Target: pimeloyl-ACP methyl ester carboxylesterase from Actinomycetota.

Target sequence: MSTFLLLHGGGGVQTMSGFGDLLAERTQSRVMLPTHPGFGGTPRSAGVTTVADLAASYVEMLDELDLTDVTVIGNSFGGWLAAEIALRKSPRVTGVAIVDGIGIEVDGHPLTDVSGLSPAELRTYSFHDPAKLPVPPSAGGPSPDVQALLAYTGPTMSDPTLLERLGDIDVPVHVVWGESDRIADPEYGKAYAAAIPRSTYTLLPATGHLPQLETPELLLAAVLS

Starting nanobody (VHH), numbered sequentially along the chain: QVQLVESGGGLVQAGDSLRLACAASGIRLRYLDMGWFRQAPGKEREYIARISTVGSSTYYADSVKGRYTISRDNAKNTAYLQMNSLKPEDTANYYCAAAISFTLVKWEKGFDYWGQGTQVTVSS

All structures and binding changes described here came from a computational model that evaluated predicted interfaces, and none was measured.

## Variant 1: R28Y/R30A

The paired CDR1 substitutions R28Y/R30A came out far behind the starting design in the prediction. Binder R28 had formed salt bridges with E60 and E64 on a target helix, and had also packed against E64 and made a backbone hydrogen bond to it. Binder R30 had no consistent partner. The variant could not be placed reliably on the target. Tyrosine carries no positive charge to pair with the glutamates, which was a likely cause, although the effect of R30A could not be separated.

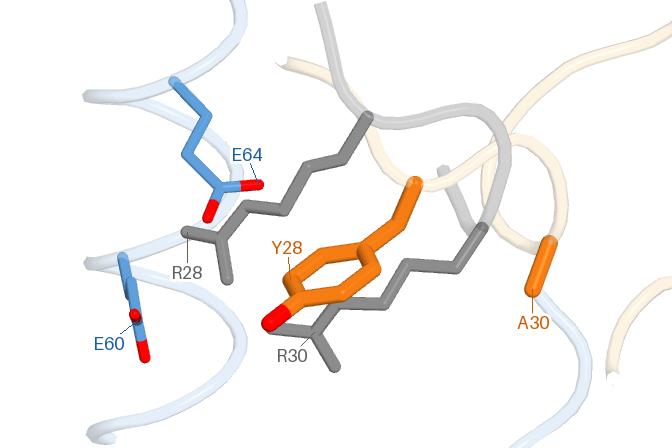
R28Y/R30A near target E60 and E64, with old side chains in gray, new ones in orange and target residues in blue. In every panel, a dashed line is a polar contact in that particular model; the discussion ignores those that don't recur across predictions.

## Variant 2: S52N/F102G

With S52N in CDR2 and F102G in CDR3, predicted binding was weaker than for the starting design. Binder F102 had rested against M32 on a target strand, while S52 had made no lasting contact. No dependable binding geometry emerged for the variant. Glycine removed the ring and probably loosened the loop, but a contribution from S52N remained possible.

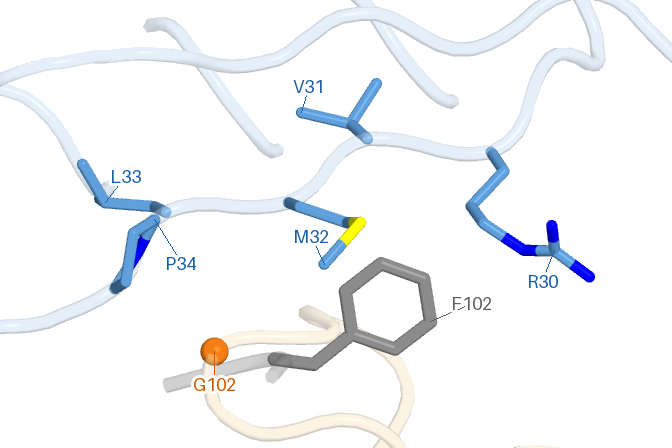
F102G beside target residues R30 through P34.

## Variant 3: R28Y/L104H

Combining R28Y in CDR1 with L104H in CDR3 was predicted to diminish binding sharply. Binder L104 had only grazed target D21, and the variant's placement was too uncertain to show what histidine did there. Both variants containing R28Y had now fallen far behind, pointing to the lost salt bridges with target E60 and E64 as a shared cause. Neither tested R28Y alone.

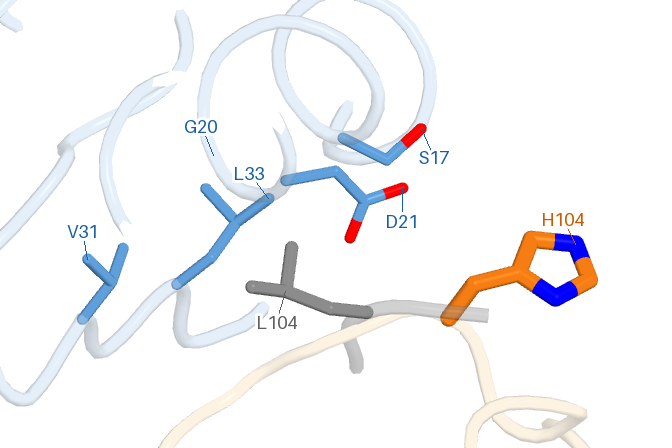
L104H laid onto the earlier design's pose, near target S17, G20, D21, V31 and L33.

## Variant 4: S101Y

The single CDR3 substitution S101Y was expected to give a weaker binder, so the starting design remained the current lead. Serine had made only marginal contact with target M32, and the tyrosine variant had no trustworthy modelled arrangement. One plausible reading was that this part of the loop lay too close to the target strand to accommodate an aromatic ring.

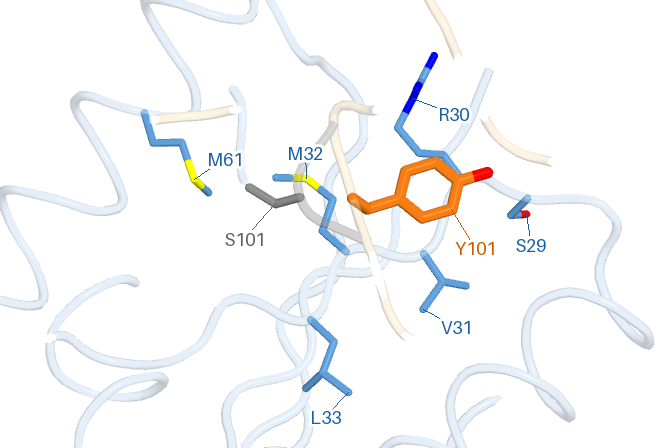
S101Y superimposed on the earlier design's pose, with target S29 through L33 and M61.

## Variant 5: R28K/V54Y

R28K in CDR1 together with V54Y in CDR2 was predicted to be tolerated, finishing about level with the current lead. Lysine retained the salt bridges to target E60 and E64 and the packing against E64, though not the backbone hydrogen bond. Binder Y54 lay against target loop residue T42, as valine had. Set beside the R28Y variants, this suggested that positive charge mattered more at position 28 than the particular shape of arginine. Neither substitution was carried forward.

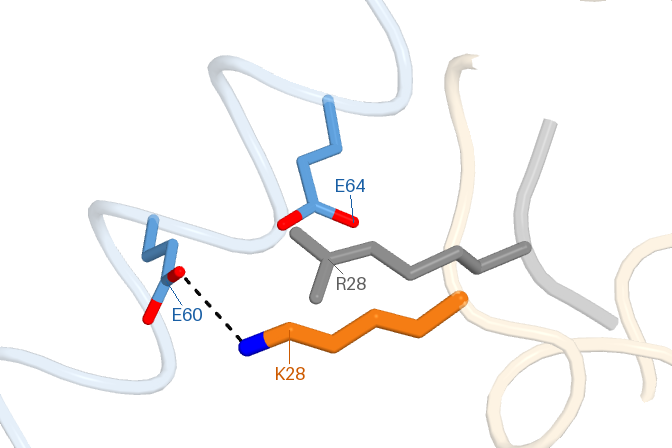
R28K opposite target E60 and E64.

## Variant 6: L32N/D112K

L32N in CDR1 and D112K in CDR3 were together predicted to be severely damaging. Binder D112 had formed a salt bridge with target R30, and binder L32 had lightly brushed target L65. The model found no convincing placement for the variant. Putting a positive side chain where an acid had met an arginine could have turned attraction into repulsion. The polar replacement for L32 might also have unsettled CDR1.

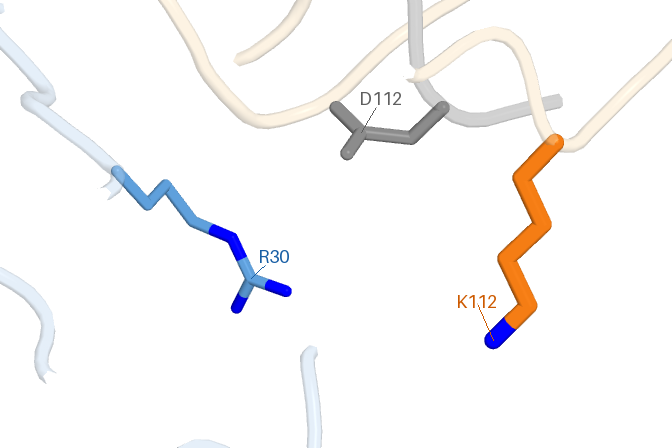
D112K next to target R30.

## Variant 7: F102T

F102T in CDR3 came out far ahead in the prediction. Where phenylalanine had packed against target M32, threonine formed a backbone-to-backbone hydrogen bond with target V31 and another hydrogen bond to the backbone of L33. Its neighbors also engaged: binder S101 packed against target R30 and bonded to the V31 backbone, while binder T103 met target G20.

A small polar residue seemed to let CDR3 settle along the target strand and pair with its exposed backbone groups. Glycine in variant 2 had also removed the ring, but offered no side chain for hydrogen bonding. The F102T design became the current lead.

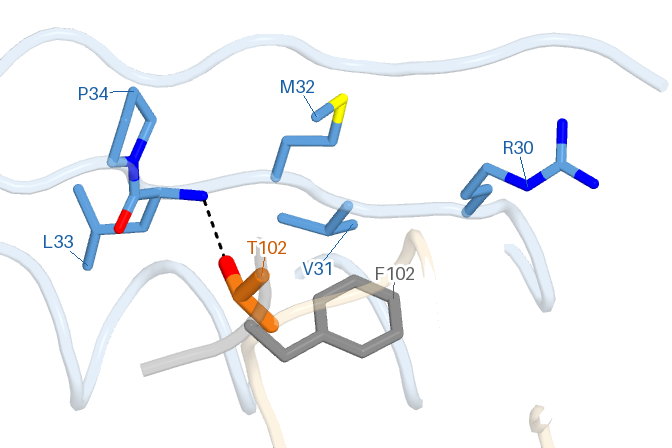
F102T alongside target R30, V31, M32, L33 and P34.

## Variant 8: S101G

Adding S101G to the current lead made predicted binding much weaker. Serine's packing against target R30 and hydrogen bond to the V31 backbone gave way to faint contact with R30, V31 and M32. Binder T103 shifted from target G20 and V31 to L33, and binder R28 lost its salt bridge to E60. With both tyrosine and glycine unfavorable, position 101 appeared to need a side chain small enough to fit yet able to hydrogen bond and steady the loop.

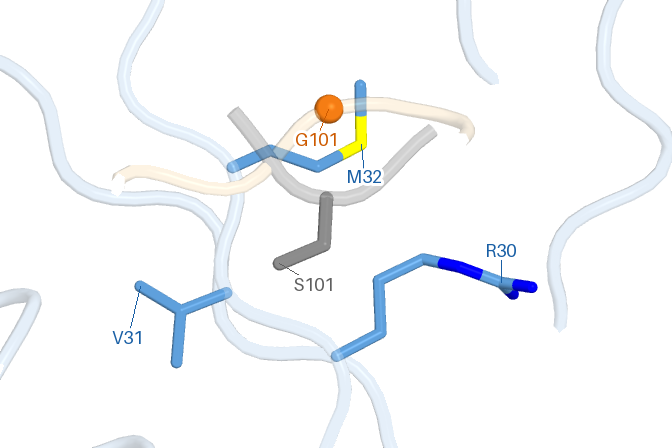
S101G beside target R30, V31 and M32.

## Variant 9: T102N/T103F

The adjacent CDR3 substitutions T102N/T103F were predicted to boost binding. Asparagine preserved both hydrogen bonds to the backbone of target V31 and L33. Binder T103 had touched G20 and V31, whereas F103 covered S17, G20 and D21 on a target helix as well as V31 and L33. Binder V105 gained packing against target A24 and Q28, while L104 lost its contacts with D21 and A24, including a backbone hydrogen bond to D21.

The ring plausibly filled the space between helix and strand better, although this variant alone could not divide the credit. Both substitutions entered the current lead.

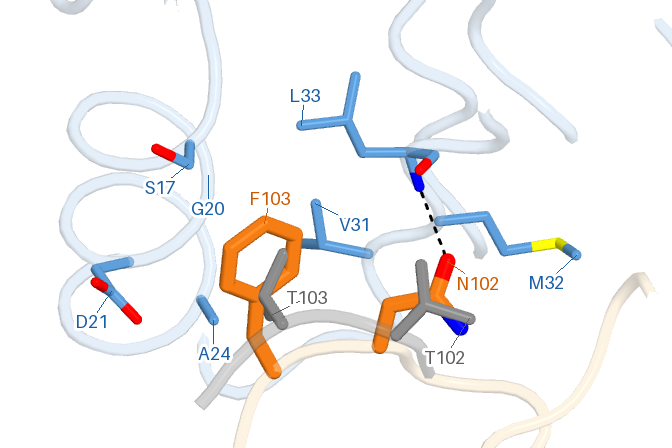
T102N/T103F among target S17, G20, D21, A24 and V31 through L33.

## Variant 10: N102T

The reversion N102T, with F103 retained, came out behind the current lead in the prediction. Threonine kept the backbone pairing with target V31 but lacked the hydrogen bond to L33. Binder F103 gained contact with target A24, and V105 lost A24 and Q28. Threonine had been a large predicted improvement over phenylalanine at position 102, but next to F103, asparagine was favored, perhaps because its longer side chain reached the target backbone more easily.

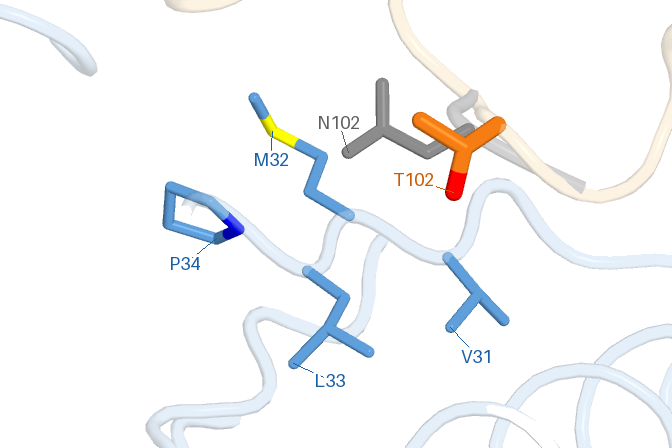
N102T near target V31, M32, L33 and P34.

## Variant 11: N102T/G110D

When N102T was paired with G110D, also in CDR3, predicted binding was essentially unchanged. This time T102 held both hydrogen bonds to target V31 and L33, although binder V105 lost its packing against Q28. Neither glycine nor aspartate at position 110 had a stable target contact. Comparison with variant 10 suggested that G110D offset the cost of threonine indirectly, possibly through the shape of the loop. The current lead stayed as it was.

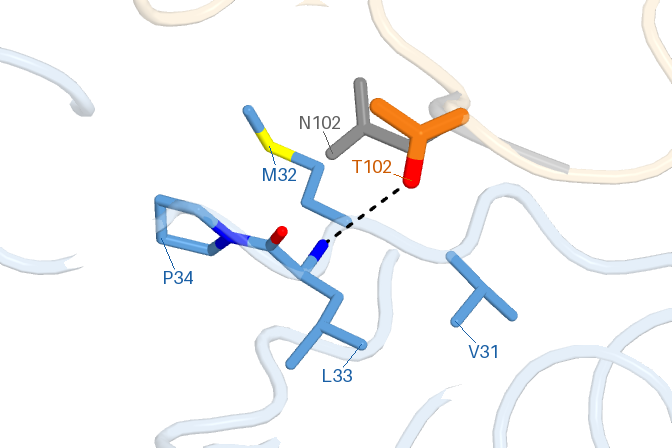
The N102T substitution of this pair, with target V31 through P34.

## Variant 12: V54G

V54G in CDR2 was expected to yield a far weaker binder. Valine had packed against target T42, and glycine made no persistent contact. Binder V105 also lost target A24, while binder Y31 gained packing against E64 and L65. Since tyrosine had kept the T42 contact in the tolerated variant 5, position 54 seemed to need a side chain with some bulk, either to meet the target loop or to limit the flexibility of CDR2.

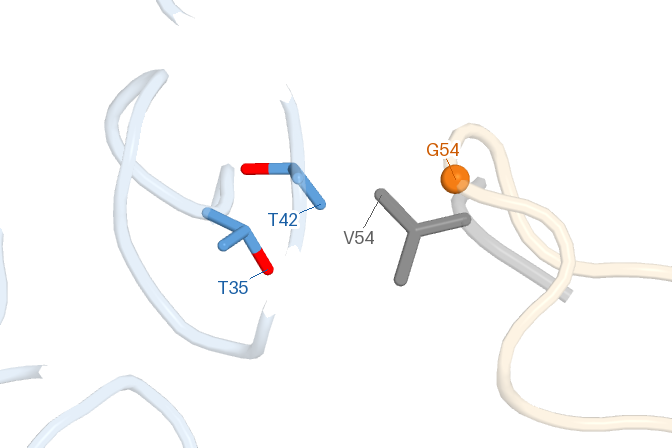
V54G near target T35 and T42.

## Variant 13: I27Y/N102K

The combination of I27Y in CDR1 and N102K in CDR3 fell far behind in the prediction. Binder I27 had packed against target L65, and N102 had bonded to the backbone of V31 and L33. The variant's position on the target was too uncertain to assign new contacts. A long, charged lysine might have fitted poorly beside the strand, and tyrosine might have crowded L65, but the two effects were not distinguishable.

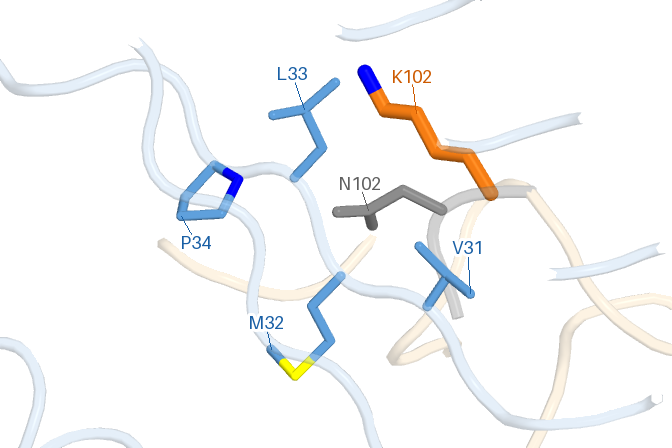
N102K beside target residues V31 through P34.

## Variant 14: W107R/G110D

W107R/G110D, both in CDR3, was predicted to be advantageous. Neither position made consistent contact with the target before or after substitution. Elsewhere, binder L32 gained packing against target L65, and L104 met A24 and E25 as V105 released A24 and Q28.

Direct contacts did not explain the gain, though a change in loop conformation could have contributed. Variant 11 had hinted at a benefit from G110D, while W107R was never tested alone. Both were carried into the current lead.

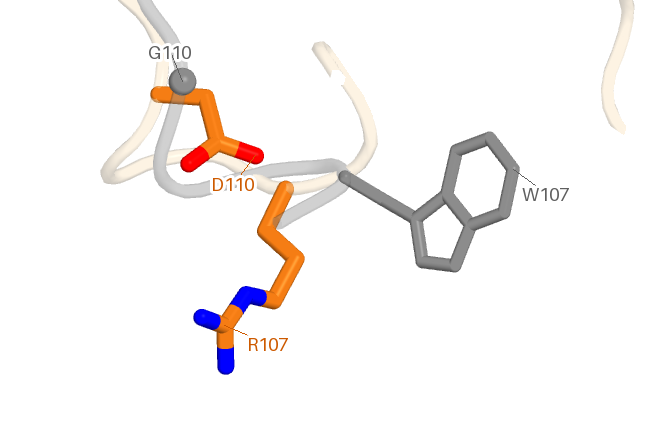
W107R/G110D, with no target residue close enough to be drawn.

## Variant 15: F103T

Restoring threonine with F103T was predicted to diminish binding greatly. The smaller side chain touched target D21, A24 and V31 but no longer reached S17, G20 or L33. Binder L104 traded its packing against A24 and E25 for a backbone hydrogen bond to D21, binder L32 lost L65, and V54 gained target T35. This single substitution isolated the value of F103 and supported the idea that its broad ring bridged the target helix and strand.

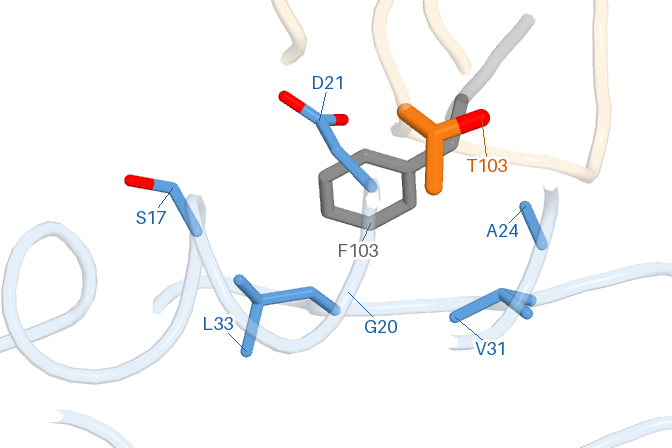
F103T among target S17, G20, D21, A24, V31 and L33.

## Variant 16: N102F

With N102F, which restored the starting residue, predicted binding was far weaker than for the current lead. Phenylalanine kept the backbone pairing with target V31 and packed against M32, L33 and P34, but lost the hydrogen bond to L33. CDR1 contacts changed too. Binder R30 lost its hydrogen bond to the target T35 backbone and its packing against P37, and binder L32 left L65, while R28 and Y31 gained contacts with target E64 and L65, respectively. The added packing apparently could not replace a compact polar residue at position 102.

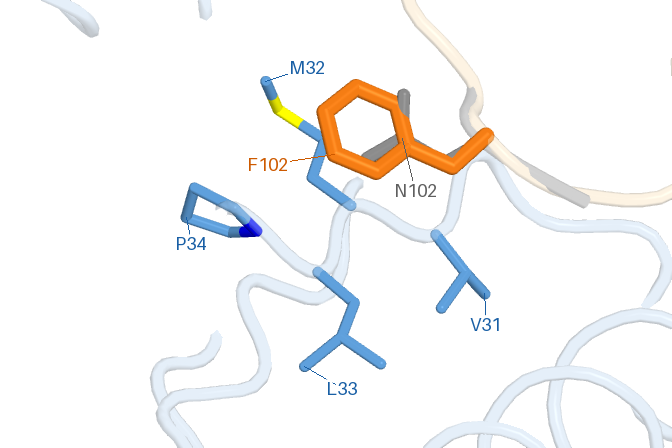
N102F against target V31, M32, L33 and P34.

## The final design

The best design was variant 14, which carried F102N/T103F/W107R/G110D relative to the start. It came out far ahead of the starting nanobody in the prediction, and its interface was modelled with confidence.

Final sequence: QVQLVESGGGLVQAGDSLRLACAASGIRLRYLDMGWFRQAPGKEREYIARISTVGSSTYYADSVKGRYTISRDNAKNTAYLQMNSLKPEDTANYYCAAAISNFLVKREKDFDYWGQGTQVTVSS

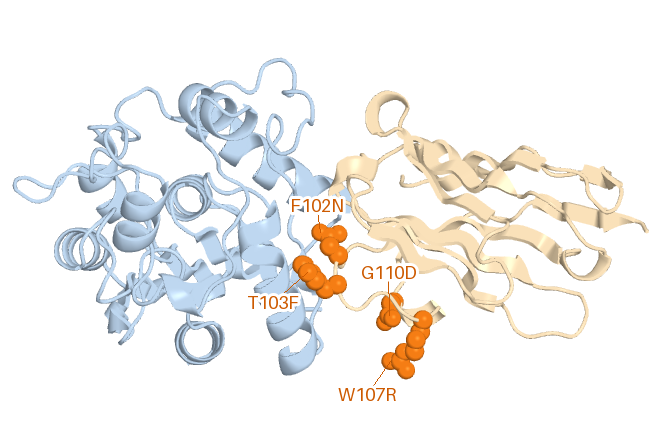
The whole final complex, with the target in pale blue, the binder in pale orange and side chains that differ from the start as orange spheres.

## What this target wants from a binder

The predictions favored a CDR3 lying along target R30 through L33 and hydrogen bonding to that backbone. This called for small polar binder residues: serine at 101, and asparagine at 102 with threonine as the next choice. An aromatic ring was favored one position further on, where F103 spanned the target's S17 to D21 helical segment and V31 and L33. R107 and D110 were favored as a pair, apparently through indirect effects.

Around this core, the favored designs kept complementary charges, with a positive residue at binder position 28 facing target E60 and E64, and binder D112 facing target R30. Binder I27, L32 and Y113 packed around target L65, Y31 met P34, Y58 and M61, and I100 met R30, M32 and L67, although none of these packing residues was tested individually.

The predictions disfavored glycine at binder positions 54 and 101, aromatic rings at 101 and 102, and a return to threonine at 103. Removing the charge at 28, reversing it at 112, and placing glycine or lysine at 102 also looked unfavorable, on the less direct evidence of paired substitutions.